The starting design was a 63-residue minibinder whose two helices and connecting loop sat against a set of strands in the VWFD domain of mouse zonadhesin. All structures and changes in binding described here were predicted by a computational model, and none was measured.

Target sequence: ERCTIFGDPYYLTFDGFTYHFLGRMNYYLIKTVDKLPRGIEPLIMEGRNKISPKGSSTLHEVTTIVYGYKIQLQEELVVLVNDEKVAVPYNPNEHLRVMLRAQRLLLVTDFEMVLDFDGKHSAVISLPTTYRGLTRGLCGNYDRDQSNELMLPSGVLTSNVHVFGNSWEVKAQHAF

Starting design: QPFFSDQFYDRLQALLRRIRERRERARRERAAGLSSSSAEAERFGPPSDQAAFEAIYQAALNQ

Predicted starting complex, target first:
């Protein structure tokens, strides 16, 4: 299944639910639950939104934390790995690869994760069905049920997209 | 709107699955003492995998 982020911005979840959330901060798109079945790799993806000069909000950066790497796919197709700019293609090991094709960045992993970011405002995230029920965040819980899509970090459901979206903001760990 | 179709992502995921399965086989063979190569542990697939990725991208660009 796929999660799509586009426009100002709209989110289309793994379960096919579409909503508009005008967040201006950094948000968890995907955060795997703490207790994972054997063989399921922990995954965090963060979407950082940015206010344009015209006042609209758009996706500016997607940060992936996987296999002990922090991989930032940024505006204008810039790639950072563990805070250092890297050349693309980037092939550090058997687990992950970053490629550039048709002016889009592609991050792929050996467990069939595919992140496609255009370096502007649109991303598509693919996860295999082995992640069903194991994700949280703005991309939803991946359980084939749209009725429980808007789940807070506590596990409580809301019908308010604003409450849902703001609850998934990534907080700075080293803020003053 | 996404630039690539669902078919593109499905094909890419299938290729990634094939690559993982080949590597798991190679690891089992190394553990059994049948073969060994440290260079393979540091690369994401042999040249044939790179050609398969390119074929998927080229098909998508023609649509």
């Amino acid at each position: 299944e796929r999660c799509t982020i586009f426009g100002d911005p709209y989110y289309l979840t793994f379960d096919g639910f579409t909503y508009h959330f005008l967040g201006r901060m950094n948000y968890y798109l995907i955060k795997t639950v703490d207790k994972l079945p054997r063989g399921i790799e922990p995954l965090i993806m963060e979407g950082r939104n940015k206010i344009s000069p015209k006042g609209s909000s758009t996706l500016h950066e997607v940060t992936t934390i996987v296999y002990g790497y922090k991989i930032q796919l940024q505006e204008e197709l810039v790639v950072l790995v563990n805070d250092e700019k890297v050349a693309v293609p980037y092939n550090p090991n058997e687990h992950l690869r970053v490629m550039l094709r048709a002016q889009r960045l592609l991050l792929v992993t050996d467990f069939e994760m595919v992140l496609d970011f255009d370096g502007k405002h649109s991303a598509v995230i693919s996860l295999p069905t082995t992640y069903r029920g194991l994700t949280r965040g703005l991309c939803g819980n991946y359980d084939r049920d749209q009725s429980n899509e808007l789940m807070l970090p506590s596990g409580v459901l809301t019908s308010n997209v604003h409450v849902f979206g703001n609850s998934w903001e990534v907080k700075a760990q080293h803020a003053f | 709107q996404p630039f690539f179709s669902d078919q593109f992502y499905d094909r890419l995921q299938a290729l990634l699955r094939r690559i993982r399965e080949r590597r798991e086989r190679a690891r089992r063979e190394r553990a059994a003492g049948l073969s060994s190569s440290s260079a393979e542990a540091e690369r994401f697939g042999p040249p044939s995998d790179q050609a398969a990725f390119e074929a998927i991208y080229q098909a998508a660009l023609n649509q």

The binder's first helix made most of the contacts. Its Asp6 and Asp10 formed salt bridges with target Arg2, while its Tyr9 lay against target Arg2, Val114, Asp116 and Val124. Binder Leu12 and Leu16 covered target Val114 and Val108, respectively. Binder Gln13, Arg17 and Arg20 gathered around target Glu112, and binder Arg23 reached target Glu94.

Outside the helices, binder Phe4 rested on target Arg104, and binder Phe44 lay over target residues 94 to 97 and Val108. From the second helix, binder Glu54 paired with target Arg101, and binder Tyr57 touched target Met99, Arg101 and Leu106. This was the initial working design.

## Design 1: F44Y/Y57L

F44Y/Y57L left predicted binding about the same. With an added hydroxyl, binder residue 44 lost its steady contacts with target residues 94 to 97 and Val108, and the smaller binder Leu57 kept only target Arg101. New packing, of binder Phe4 on target Leu106 and binder Phe53 on target Arg97, may have compensated. Neither mutation was kept.

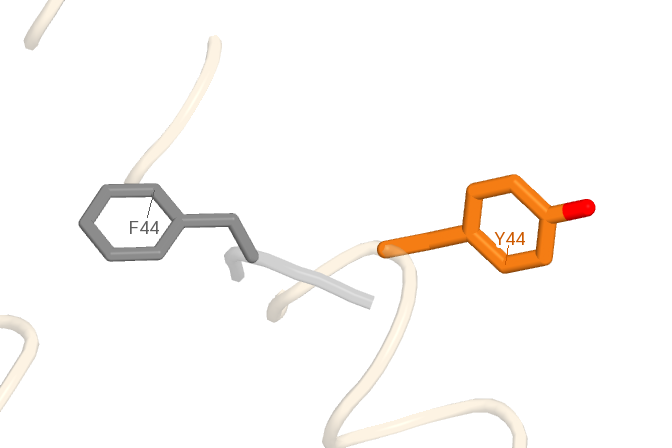
F44Y, with the old binder laid onto the new pose, the old side chain gray and the new orange; target residues, blue in close-ups, are too distant to appear here. Dashes in these pictures mark polar contacts in a single prediction; a bond that most other predictions lack is treated as absent in the text.

## Design 2: F4D/R23N

F4D/R23N caused a large predicted loss. Binder Phe4 had packed against target Arg104, and binder Arg23 had hydrogen-bonded to the backbone of target Glu94. Aspartate offers no ring for packing and asparagine has much less reach than arginine, so either could have hurt. The variant could not be placed reliably, leaving its contacts unknown.

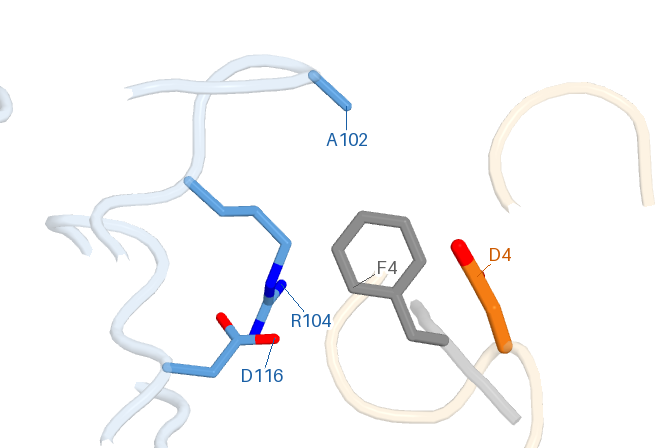
F4D laid onto the earlier pose, with target Ala102, Arg104 and Asp116.

## Design 3: R23Q/R27M

A large predicted loss followed R23Q/R27M, and no dependable binding position emerged. Both binder arginines had been near target Glu94, although Arg27 only grazed it. Removing two positive charges beside an acidic residue plausibly weakened the attraction, and glutamine may have been too short to preserve the hydrogen bond from binder position 23.

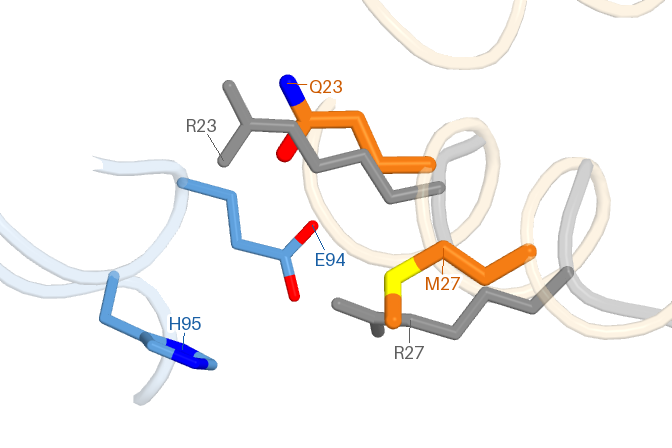
R23Q/R27M laid onto the earlier pose, with target Glu94 and His95.

## Design 4: R20E/R23I

R20E/R23I produced a large predicted loss. Binder Arg20 had formed a salt bridge with target Glu112, so a glutamate in the same pose would face a like charge. Binder Ile23, meanwhile, had no side-chain donor for the backbone of target Glu94. Both explanations rested on the old contacts, because the variant's placement was uncertain.

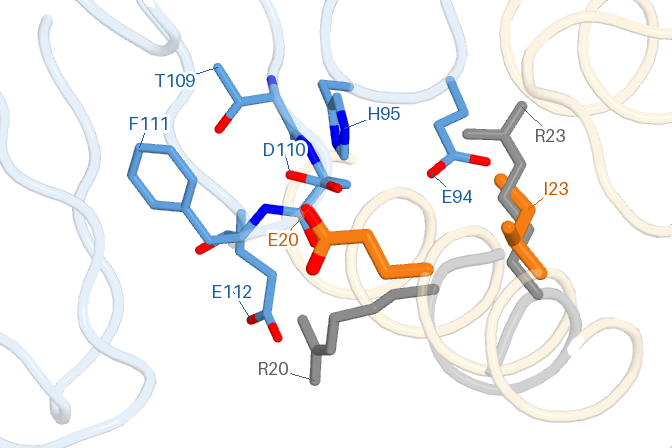
R20E/R23I laid onto the earlier pose, with target residues including Glu94, Asp110 and Glu112.

## Design 5: Q1R/L16S

With Q1R/L16S, the predicted loss was large, and the model found no convincing pose. Binder Gln1 had made no lasting contact, whereas binder Leu16 had packed against target Val108 and Glu112. A small, polar serine would probably leave that valine poorly covered, though this mutation was not tested alone.

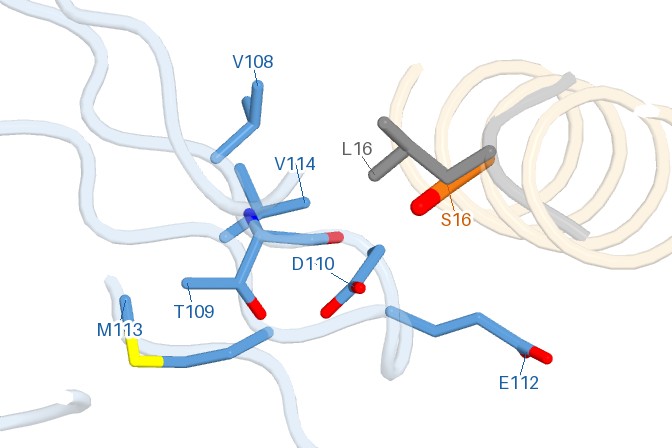
L16S laid onto the earlier pose, with target residues including Val108, Glu112 and Val114.

## Design 6: A41G/E42D

A41G/E42D made no appreciable difference to predicted binding. Neither of these binder loop positions engaged the target steadily, before or after, which may explain why trimming their side chains was tolerated. The starting sequence remained the working design.

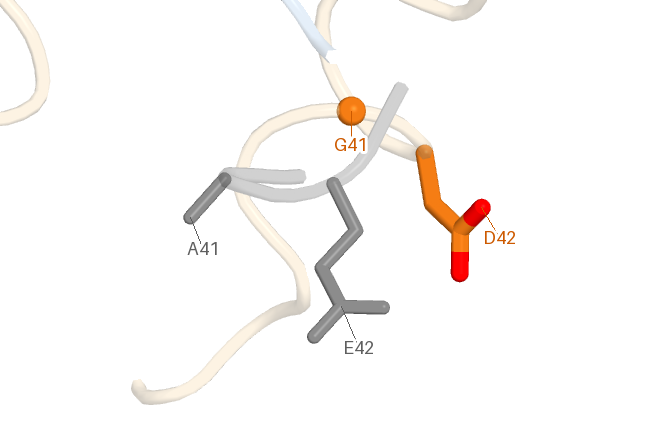
A41G/E42D, with the old binder laid onto the new pose and no target residue near enough to draw.

## Design 7: E40D

Predicted binding held level with E40D. The mutation shortened a binder loop side chain while preserving its negative charge, and neither version had a stable contact with the target. It was not adopted from this design.

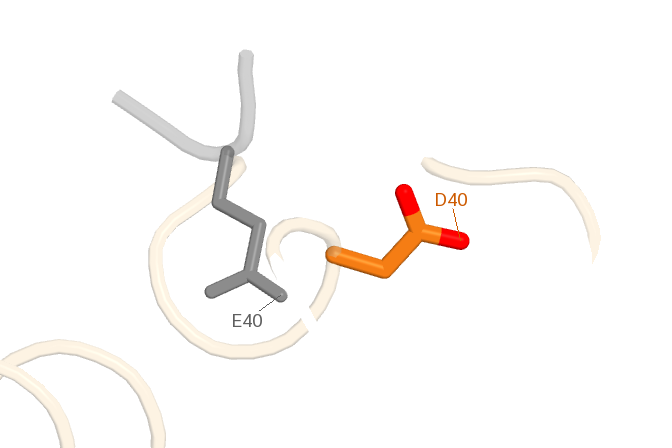
E40D, with the old binder laid onto the new pose and no target residue in range.

## Design 8: R17Q/F44L

R17Q/F44L led to a large predicted loss. Binder Gln17 still lay against target Glu112 but, being neutral, could not keep the salt bridge. Binder Leu44 let go of the patch that phenylalanine had covered, while binder Arg43 picked up a contact with target Asn93.

Design 1 had shed the same contacts at binder position 44 without a net cost, which made the missing salt bridge an appealing explanation. The paired mutations could not establish it.

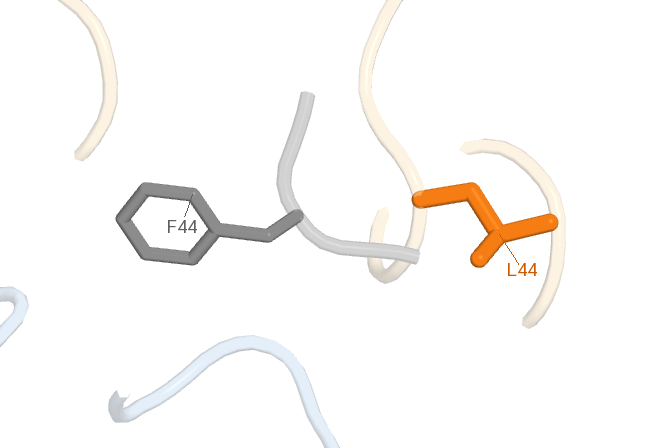
F44L, with the old binder laid onto the new pose and no target residue close enough to show.

## Design 9: E24R/E40D

E24R/E40D gave a predicted gain and became the working design. Neither position touched the target steadily in either version. Elsewhere, binder Tyr57 gained a hydrogen bond to the backbone of target Ala102 and lost its packing on target Leu106.

Since E40D alone had been neutral, the gain pointed to E24R, by itself or in combination. A more positive first helix might suit the acidic target residues along it, but direct contacts did not explain the result.

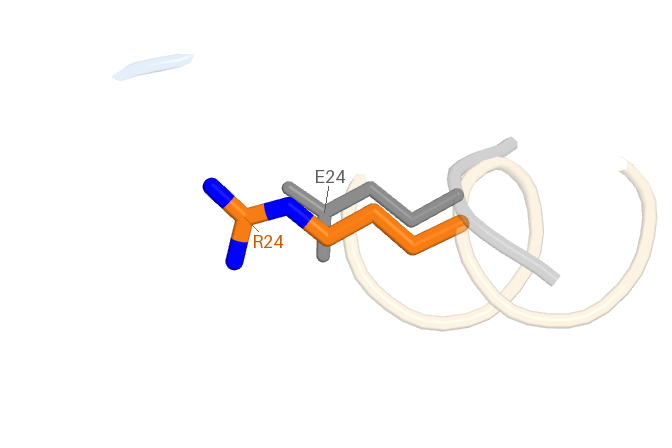
E24R, with no target residue near enough to draw.

## Design 10: R43L

The single mutation R43L brought a predicted gain. Binder Arg43 had lacked a steady partner, but leucine settled against target Glu94, Leu96, Arg97, Val108, Thr109 and Asp110, and its backbone hydrogen-bonded to that of target Asn93. A nonpolar side chain probably suited target Leu96 and Val108, while avoiding a positive charge beside target Arg97.

The neighboring loop residues also engaged. Binder Ala41 formed a backbone-to-backbone hydrogen bond with target Glu94, binder Glu42 met target Asn91, and binder Phe44 reached target Met99. A salt bridge from binder Arg23 to target Asp110 was lost. The working design now carried E24R/E40D/R43L.

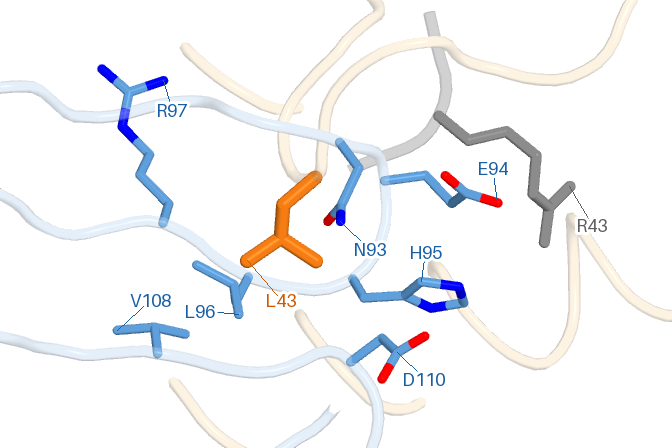
R43L, with the old binder laid onto the new pose, among target residues including Asn93, Leu96, Arg97 and Val108.

## Design 11: A41G

A41G was about neutral for predicted binding and was not kept. Binder Gly41 only brushed target Pro92, Asn93 and Glu94, losing alanine's backbone hydrogen bond, perhaps through greater flexibility. Target Val108 gained contact with binder Phe44 and lost it with binder Leu16. That hydrogen bond appeared dispensable.

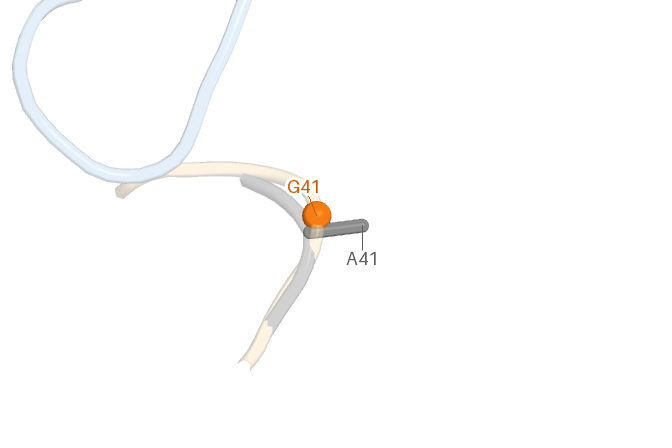
A41G, with no target residue close enough to appear.

## Design 12: F4E/D10E

For F4E/D10E, the result was a large predicted loss. Binder Glu4 stayed against target Arg104 and added a salt bridge to it, but binder Glu10 lost the bridge that aspartate had made with target Arg2. The binder's N-terminus also rearranged: its Phe3 left target Ala102 for target Asp116, Ser122 and Ala123, and its Pro2 left target Val124.

The cost could have come from either mutation. Preserving a charge had not preserved its pairing, and adding a salt bridge had not ensured a gain.

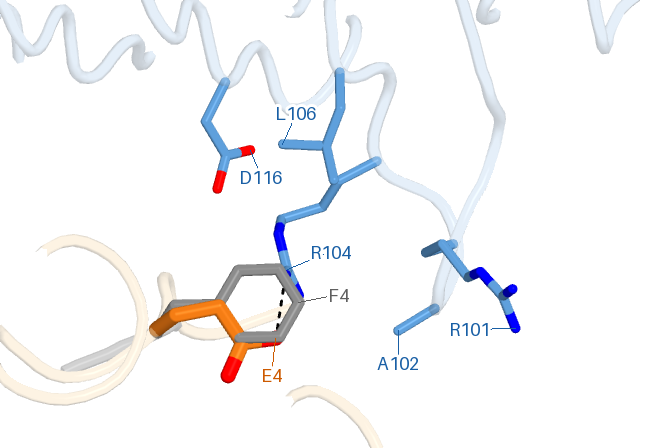
F4E, with target residues including Arg101, Arg104 and Leu106.

## Design 13: E42N/L43D

E42N/L43D resulted in a predicted loss. Binder Asn42 maintained the contact with target Asn91, but binder Asp43 gave up leucine's packing and backbone hydrogen bond, merely skimming target Arg97. Burying a carboxylate against target Leu96 and Val108 would be costly, a likely but unisolated cause. A new salt bridge from binder Arg27 to target Glu94 did not make up the difference.

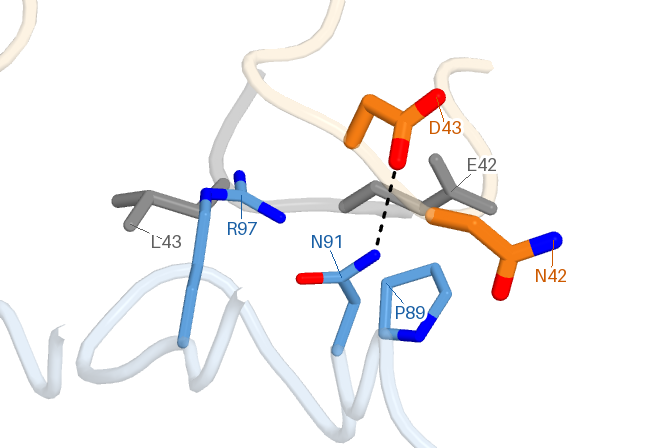
E42N/L43D, with the old binder laid onto the new pose, near target Pro89, Asn91 and Arg97.

## Design 14: A41S/E42R

A41S/E42R yielded neither a clear predicted gain nor a loss. Binder Ser41 lost the backbone hydrogen bond to target Glu94, while binder Arg42 touched target Asn93 as well as Asn91. Binder Leu43 gained a backbone hydrogen bond to target Arg97 but left target Asp110, and binder Phe8 left target Leu106. The charge reversal may have been tolerated because its contact partners were neutral. The working design stayed as it was.

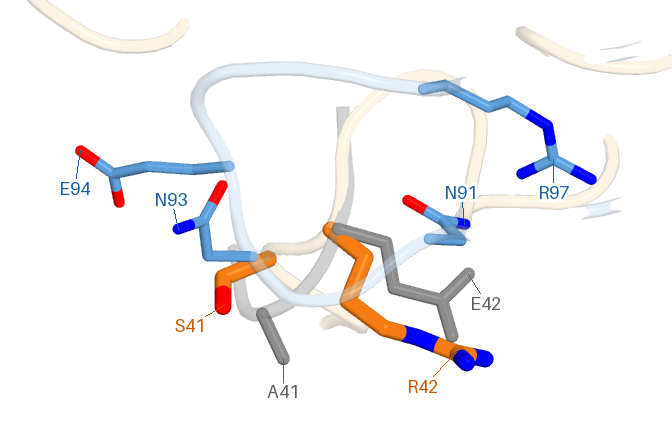
A41S/E42R, with target Asn91, Asn93, Glu94 and Arg97.

## Design 15: L43S

A predicted loss came with L43S. Binder Ser43 made only glancing contact with target Asn93 and Glu94, in place of leucine's broad packing. Binder Ala41 and Glu42 lost their holds on target Glu94 and Asn91, and binder Phe8 came off target Leu106. This single mutation supported the inference that leucine's nonpolar bulk anchored the surrounding loop.

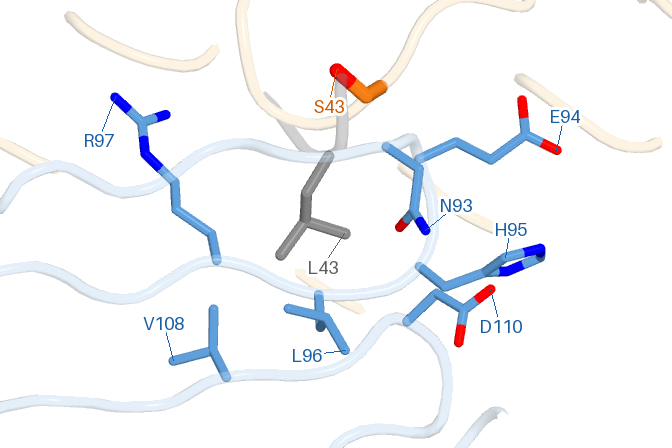
L43S, with target residues including Asn93, Glu94, Leu96 and Val108.

## Design 16: Y9K

Y9K incurred a large predicted loss, with no trustworthy placement on the target. Binder Tyr9 had spanned target Arg2, Val114, Asp116 and Val124 and hydrogen-bonded to that aspartate. Lysine could in principle pair with the aspartate, but it probably covered the valines less well than a ring and brought an unwelcome positive charge near target Arg2.

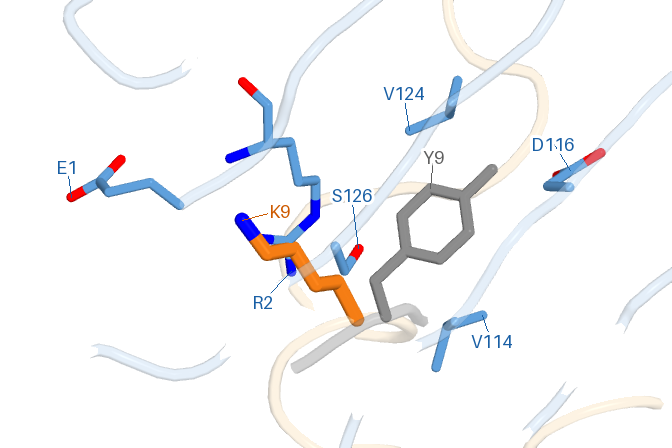
Y9K laid onto the earlier pose, with target residues including Arg2, Val114, Asp116 and Val124.

## Design 17: E54R

The predicted loss from E54R was large. Binder Glu54 had formed a salt bridge with target Arg101, whereas arginine found no steady partner, consistent with attraction turning into repulsion. Far along the chain, binder Phe3 moved from target Ala102 and Arg104 to target Thr4, Ser122 and Val124, and binder Pro2 lost contact with that valine.

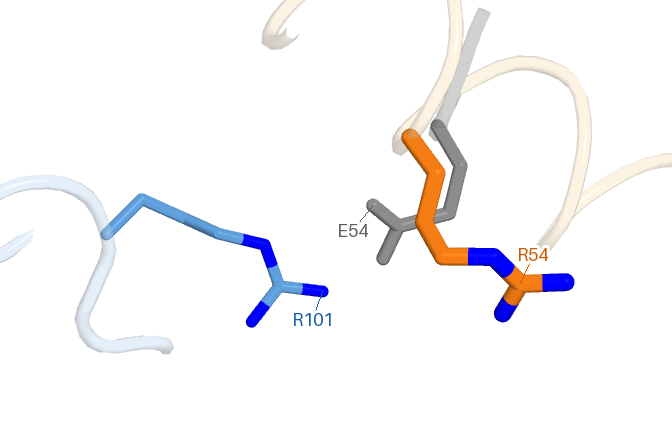
E54R, with target Arg101.

## The final design and what the target wants

Design 10 was the best overall. It carried E24R/E40D/R43L and showed a large predicted gain over the start, with a confidently modelled interface.

Final design: QPFFSDQFYDRLQALLRRIRERRRRARRERAAGLSSSSADAELFGPPSDQAAFEAIYQAALNQ

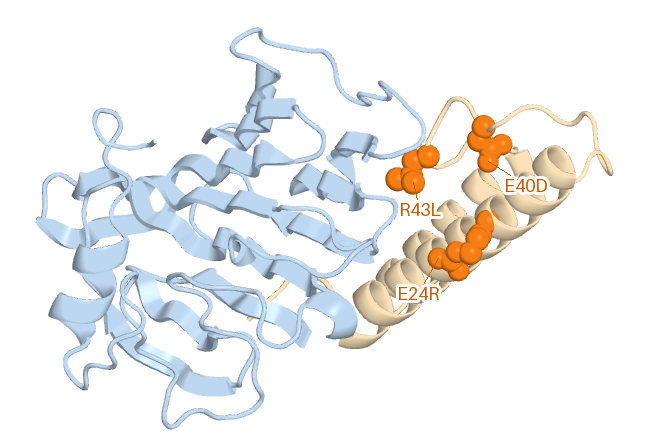
The whole final complex, with the target pale blue, the binder pale orange and the side chains that differ from the start as orange spheres.

The predictions favored nonpolar cover for the target's strands, bordered by matching charges. The clearest evidence came from single mutations in the binder: leucine at 43 over target Leu96 and Val108, tyrosine at 9 across target Val114, Asp116 and Val124, and glutamate at 54 opposite target Arg101.

Paired mutations suggested, less directly, keeping binder Phe4 against target Arg104, binder Asp10 beside target Arg2, binder Leu16 on target Val108, and the binder's arginines at 17, 20 and 23 near target Glu112 and Glu94. Binder Arg24 was also favored, alongside Asp40, despite making no steady contact. Binder positions 40 to 42 tolerated several substitutions.

The predictions argued against a charged or small polar residue at binder position 43, lysine in place of binder Tyr9, and reversing the charge that faced target Arg101. They also discouraged stripping the contacting arginines from the first helix, since every design that did so suffered a large predicted loss.